Student: The target is a Piwi domain-containing protein from Rhizophagus.

Target sequence: MALLQVDPRQLLYSQCCVKPSFKDGKTVEDTITGLVNGTLSPENIPIMRVCILPDGTMHSLDNRRLYAFKEAINRGGTFKTVTVERSSNLNSLKWKMNNSSSENWSQVVVKFNCRPYRN

Starting minibinder sequence: GITQRAAERFLRREAAKRGLSVRLARLGEFTVVYVRDRRGHTVRRLIDLRKASIRDVERVFLRLVARIRRRAQ

Predicted starting complex, target first:
């Protein structure tokens, strides 16, 4: 089975910047708030995909969701783990990491306009 | 393309000149390049060695060097 229970605080990002909204128009901030106050369960968030590197570290392909989970825990949300799906989409991982201007995979910046890194 | 052995030989020489260590590991069709400094900070990128020239390998390495040096500041 490709599903895992993980602590979001142990996961790394694959991008250095994320937009403040999801594609469906919901804001990342509203998601965080719902997770903190319990009106939104982590199980109601579309499953986050992760790639596992040879050294055992995990990078998320779904960076806005990871940010929301990390921030919700930081603000006092009571959940400790979330279900993730192990992904084999290594092309997506390579593209995201190679187009990032930062190698600090433990944090992201939230910005309206996230530009890809160019050589 | 370049073989992992050739890329690794080149990168170990370049890393040694700078007081860094490097490790290459397979991840599916890609190779993860890890660069580590003496304090244990590690940075990484993925490269497709089947399509890479030695210049591409060098470029990836130099980006990792720049990043790990920024952490030292």
């Amino acid at each position: 089975m490709a599903l895992l229970q993980v602590d979001p605080r142990q996961l790394l990002y694959s991008q250095c910047c994320v937009k403040p909204s999801f594609k469906d128009g919901k804001t990342v901030e509203d998601t965080i708030t719902g997770l903190v106050n319990g009106t939104l369960s982590p199980e109601n968030i579309p499953i986050m995909r992760v790639c596992i590197l040879p050294d055992g570290t995990m990078h998320s392909l779904d960076n806005r969701r990871l940010y929301a989970f990390k921030e919700a825990i930081n603000r006092g949300g009571t959940f400790k783990t979330v279900t993730v799906e192990r992904s084999s989409n290594l092309n997506s991982l390579k593209w995201k990491m190679n187009n990032s201007s930062s190698e600090n995979w433990s944090q992201v910046v939230v910005k309206f306009n996230c530009r890809p890194y160019r050589n | 393309g370049i073989t992992q052995r050739a890329a690794e030989r080149f990168l170990r020489r370049e890393a040694a000149k700078r007081g860094l260590s490097v490790r290459l590991a397979r991840l599916g069709e890609f190779t993860v390049v890890y660069v580590r400094d003496r304090r244990g900070h590690t940075v990484r990128r993925l490269i497709d060695l089947r399509k890479a020239s030695i210049r591409d390998v060098e470029r990836v390495f130099l980006r990792l060097v720049a990043r790990i040096r920024r952490r030292a500041q």

Tutor: Every structure and binding outcome here is a computer prediction, not a measurement.

Student: Following L46F, how does the binder compare with the starting design?

Tutor: It is predicted to bind far better and becomes the running best. On the binder's third strand, L46 rests against L93 and K94 of a target helix. Phenylalanine keeps both, reaches target M97 and adds a backbone hydrogen bond to target N98. The larger ring probably fills this surface better, even though binder R44 and R45 lose some hydrogen bonds.

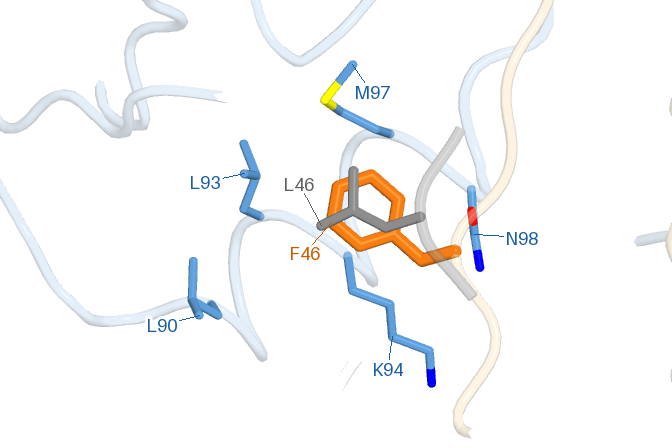
L46F, with the old side chain gray, the new one orange, and target L93, K94, M97 and N98 blue. In every panel, a dashed line is a polar contact in that particular model; the description keeps to bonds found in a majority of the models.

Student: I only have budget for improvements. Does adding R44L qualify?

Tutor: It qualifies; predicted binding goes up, so L44 is carried forward. Also on strand three, the arginine forms salt bridges with target D55 and E103 and touches M97. Leucine keeps only the methionine contact, which suggests that a nonpolar side chain is worth more here than those charge pairs.

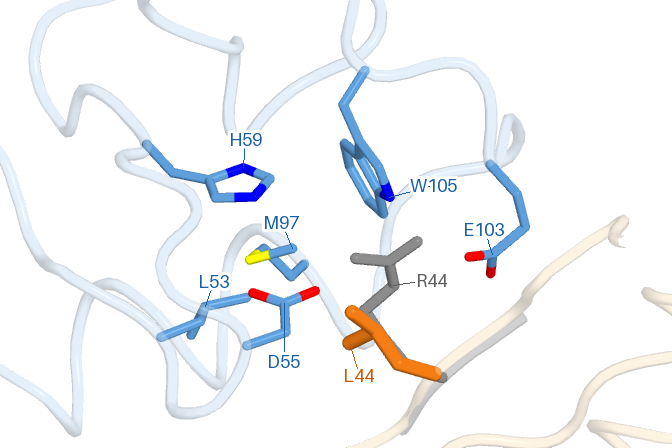
R44L beside target D55, M97 and E103.

Student: Pick the word for binding with L27F: stronger or weaker?

Tutor: Weaker, by prediction, so leucine stays. From the first strand, L27 contacts target P54 and L90, and phenylalanine adds target L53 and L93. The extra contacts don't explain the loss, though the ring may fit awkwardly.

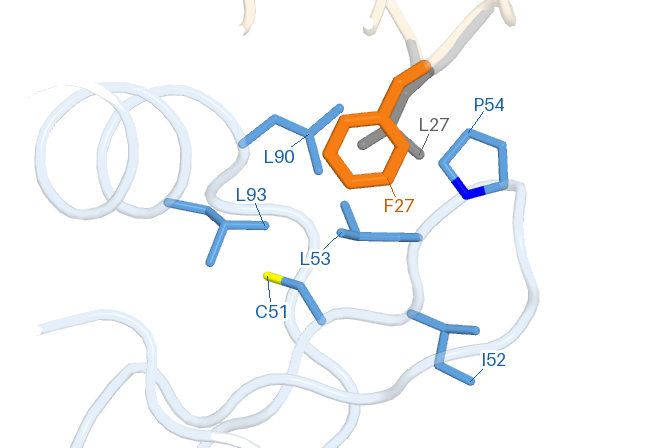
L27F among target L53, P54, L90 and L93.

Student: What does V43W do to the interaction?

Tutor: It loosens the modelled interaction, and valine stays. Either residue lies against target E103 from strand three, but with tryptophan, binder R67 and R71 lose contacts to E103, and binder R45 loses its hydrogen bond to target N98. The added bulk may disturb its neighbors.

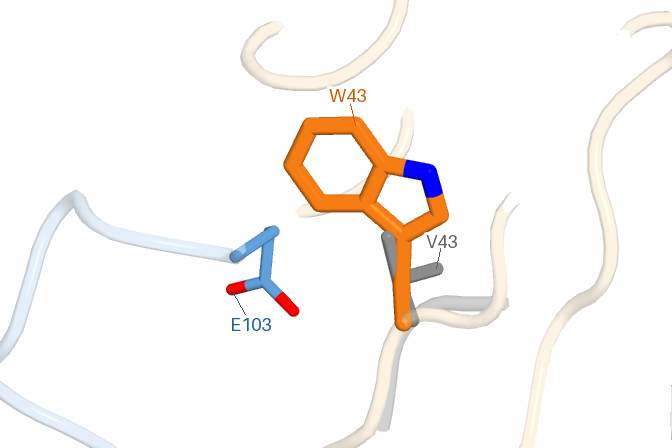
V43W next to target E103.

Student: Is binding impaired by E29P?

Tutor: No, it's predicted to be preserved, but without a gain the running best stands. This loop glutamate only grazes target L90 and N91, and proline grazes just L90, so little seems to be at stake.

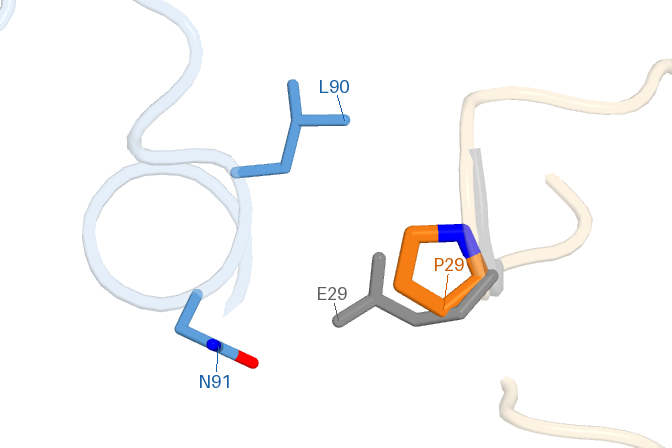
E29P with target L90 and N91.

Student: F46N: good idea or bad idea?

Tutor: Bad idea; computed binding drops sharply, and F46 stays. In the running best, the ring lies across target L93, K94, M97 and N98. The asparagine design can't be placed reliably on the target, so its contacts are unknown. A small polar amide presumably cannot replace that broad nonpolar surface.

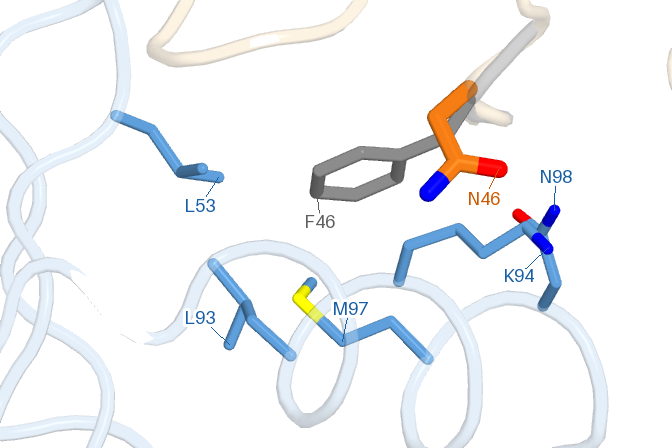
F46N laid onto the earlier design's pose, with target L93, K94, M97 and N98.

Student: How does the Y34I design compare with the running best?

Tutor: It is predicted to bind far worse, so tyrosine stays. Y34 reaches from the second strand to target D55. Isoleucine makes no lasting contact, and binder V32 also loses its hold on target P54. The branched side chain is probably too short to span the gap.

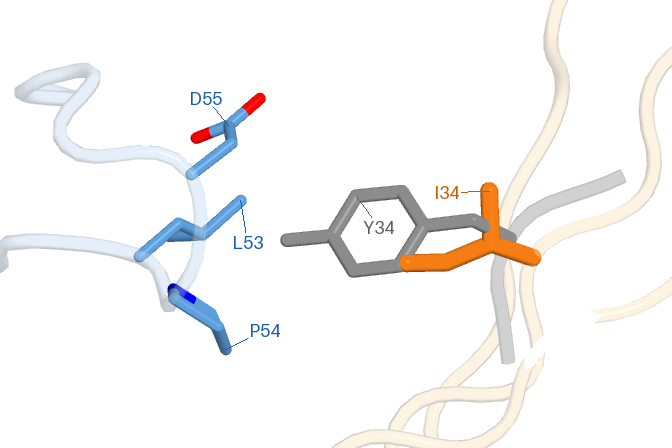
Y34I near target L53, P54 and D55.

Student: Does G28A earn a place in my budget?

Tutor: It doesn't; expected binding goes down. Glycine and alanine both merely brush target L90, so contacts offer no explanation. This binder loop may need a backbone shape that glycine adopts more easily.

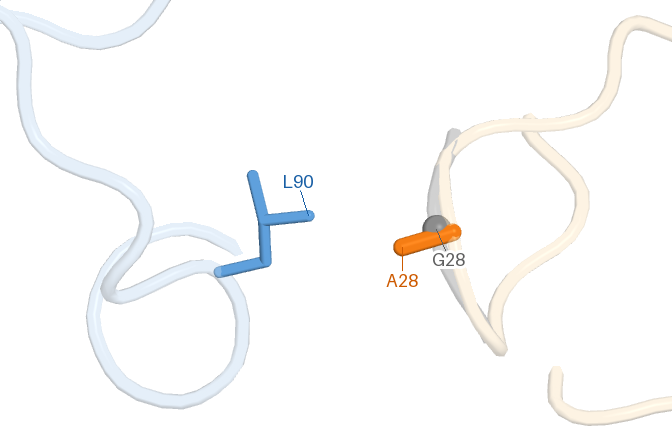
G28A beside target L90.

Student: Stronger or weaker with R45L?

Tutor: Stronger in the prediction, and it joins L46F and R44L in the running best. On strand three, arginine leans on target N98 and hydrogen bonds to its backbone. Leucine keeps the packing without that bond, while binder R63 and R67 gain hydrogen bonds to the target backbone at N98 and M97, and binder R71 loses one at E103. Removing a charge may let those helix arginines settle more favorably.

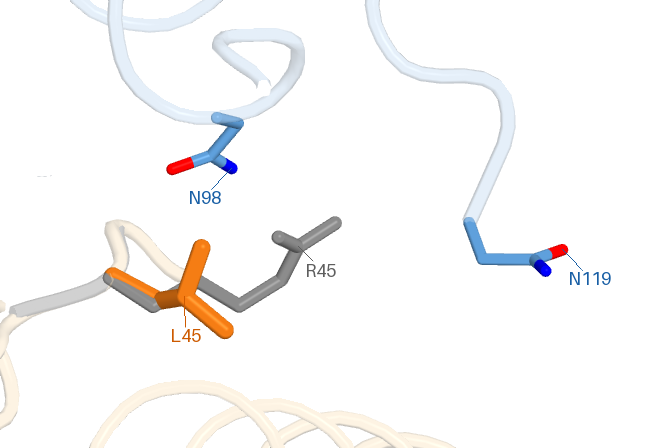
R45L with target N98 and N119.

Student: Tell me what L27A does to the interaction.

Tutor: Nothing notable; the modelled interaction holds, and the running best keeps L27. Alanine retains target P54 but gives up L90, so that contact seems dispensable from this position.

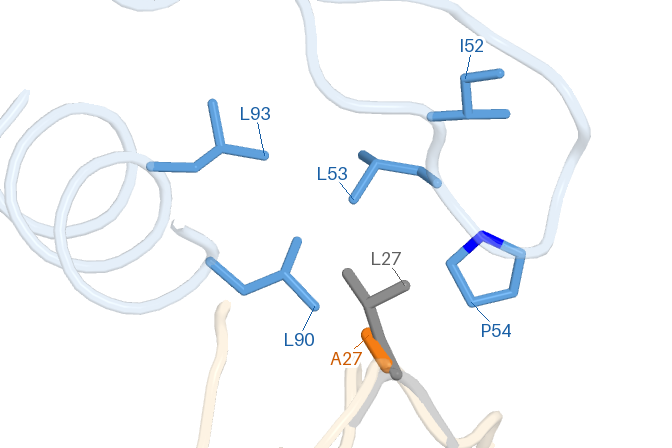
L27A among target L53, P54, L90 and L93.

Student: Does R63A impair binding?

Tutor: No, predicted binding is preserved, though the substitution isn't adopted. From the binder's second helix, R63 hydrogen bonds to the backbone of target N98 and touches N119. Alanine has no stable contact. That bond apparently adds little, so it is unlikely to be the main reason R45L helps.

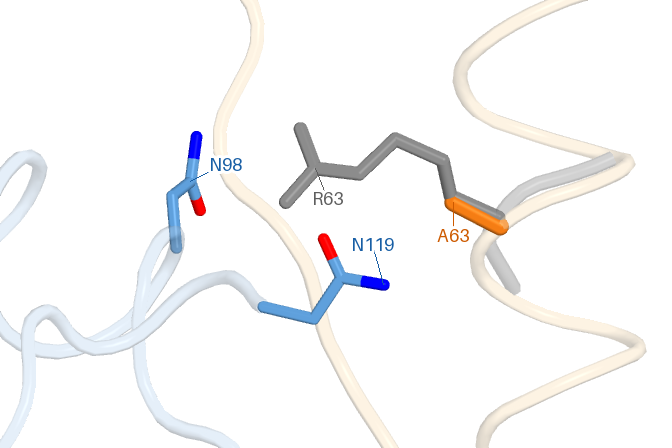
R63A near target N98 and N119.

Student: Is Y34F a good idea or a bad one?

Tutor: Neither, really. Computed binding holds steady, and Y34 stays. Phenylalanine keeps the contact with target D55 and adds P54. Set beside the isoleucine result, this suggests that the aromatic ring matters and the hydroxyl is optional.

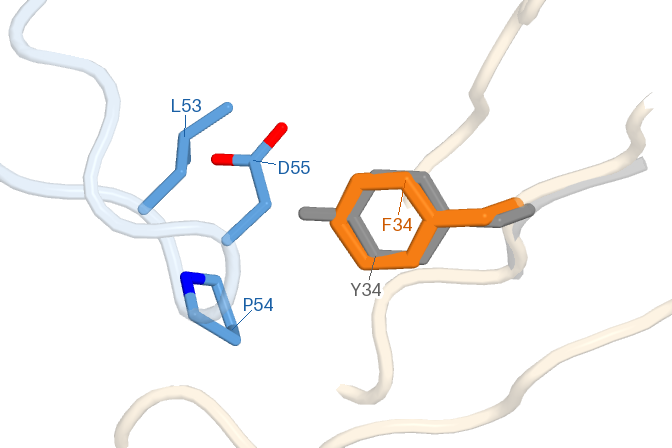
Y34F beside target L53, P54 and D55.

Student: After A25K, how does binding compare with the running best?

Tutor: It is predicted to be comparable, so alanine remains. Both residues touch target P54 from the first strand, and lysine's charge finds no partner.

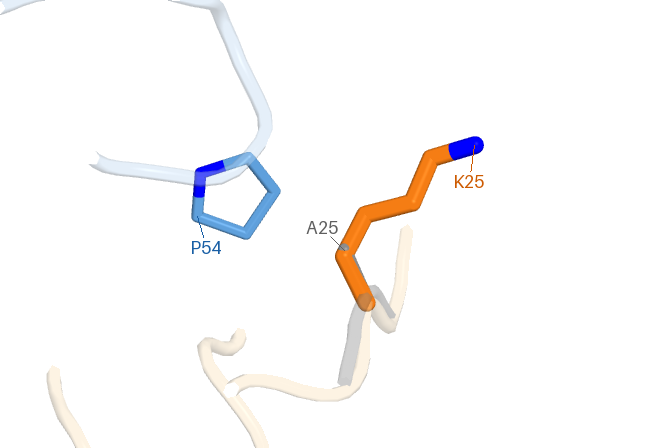
A25K next to target P54.

Student: Would L45D qualify as an improvement worth paying for?

Tutor: No; predicted binding falls steeply. Aspartate trades leucine's packing against target N98 for a hydrogen bond to it and a salt bridge with target K94. Meanwhile, binder F46 loses N98, its backbone bond shifting to K94, and binder V43 loses target E103. The new polar contacts seem to pull the strand out of a better arrangement.

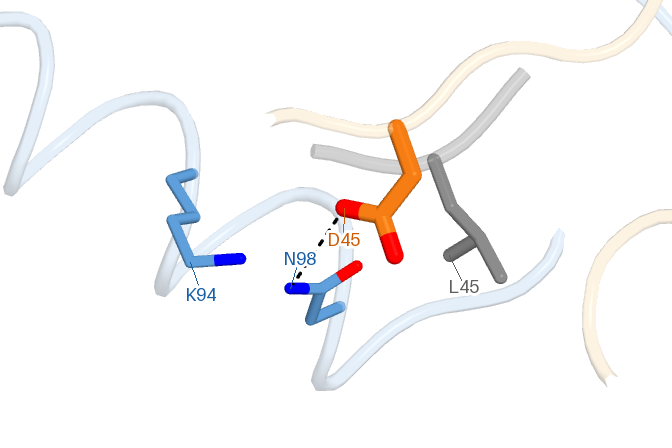
L45D with target K94 and N98.

Student: And L45N, stronger or weaker?

Tutor: Much weaker, as modelled, so L45 stays. Asparagine still rests against target N98, and binder R67 loses its bond to the backbone of target M97. That is a small change for so large a drop. Since asparagine is neutral, charge alone can't explain both losses at 45; short polar side chains may be costly to shield from water here.

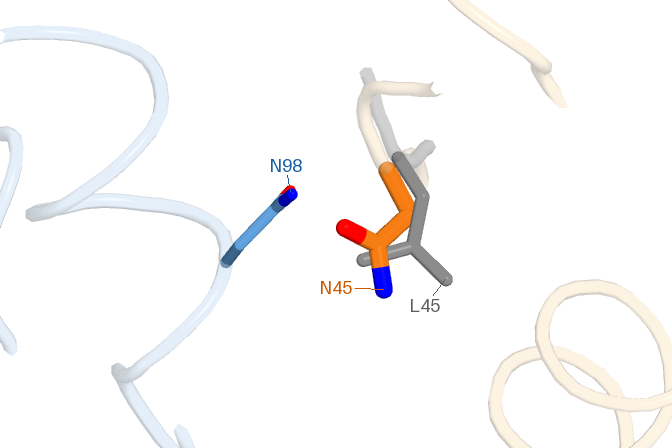
L45N beside target N98.

Student: What effect does R26F have on the interaction?

Tutor: Nothing notable is predicted, and R26 remains. At this first-strand position, either side chain only skims target P54, which probably explains why such different chemistry is tolerated.

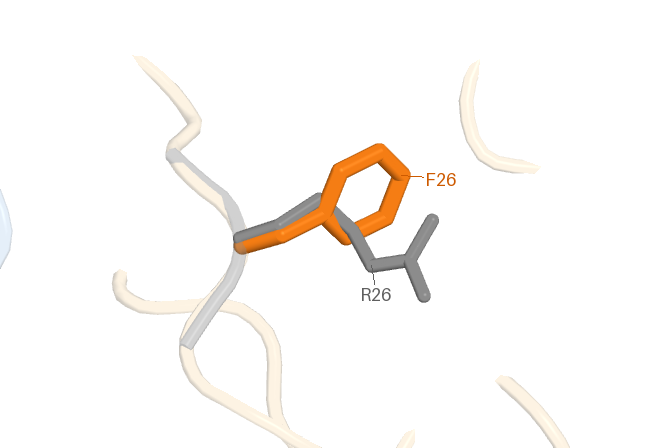
R26F, with no target residue close enough to be drawn.

Student: Is binding impaired by L44K?

Tutor: Yes, it's predicted to be impaired, so leucine stays. Lysine keeps target M97 and adds packing with L53, a salt bridge with D55 and hydrogen bonds to T57 and H59. However, binder F46 loses its packing against target N98, and binder R67 exchanges bonds to the target backbone at M97 and N98 for one at S102. As with arginine here, the polar contacts may not repay the cost of partly burying a charge.

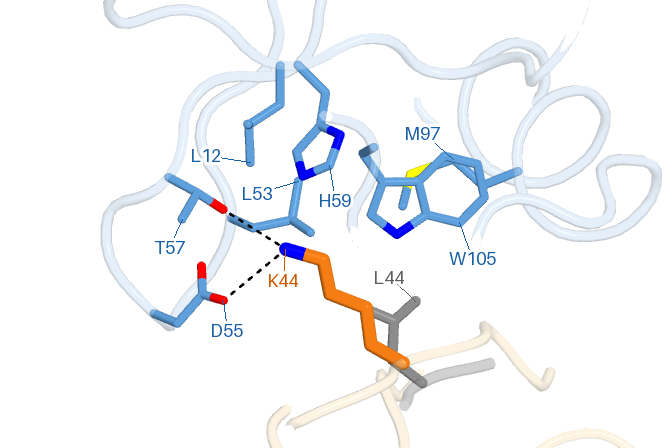
L44K among target L53, D55, T57, H59 and M97.

Student: Which design is best overall?

Tutor: The one carrying R44L, R45L and L46F. It is predicted to bind far better than the start, with a confidently modelled interface.

Final sequence: GITQRAAERFLRREAAKRGLSVRLARLGEFTVVYVRDRRGHTVLLFIDLRKASIRDVERVFLRLVARIRRRAQ

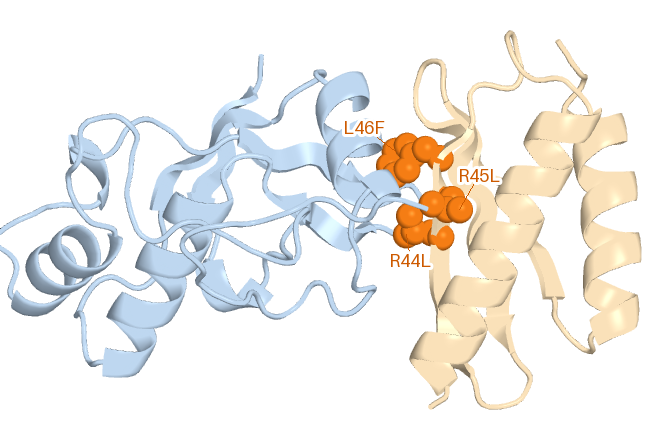
The whole final complex, with the target pale blue, the binder pale orange and the side chains that differ from the start as orange spheres.

Student: So what does this target want from a binder?

Tutor: The predictions favor a nonpolar third strand against the target helix bearing L93, K94, M97 and N98, with phenylalanine at binder position 46 and leucines at 44 and 45. They also favor an aromatic ring at binder position 34, beside the target's P54 and D55 loop. Binder F30, V32, R67 and R71 make contacts too, but no substitution tests their worth.

Binder positions 25, 26, 29 and 63 tolerate the changes tried, and 27 accepts alanine. The predictions argue against large rings at 27 and 43, alanine in place of G28, isoleucine at 34, positive charge at 44, and short polar side chains at 45 or 46. Along that strand, they favor well-fitting nonpolar packing over extra side-chain salt bridges and hydrogen bonds.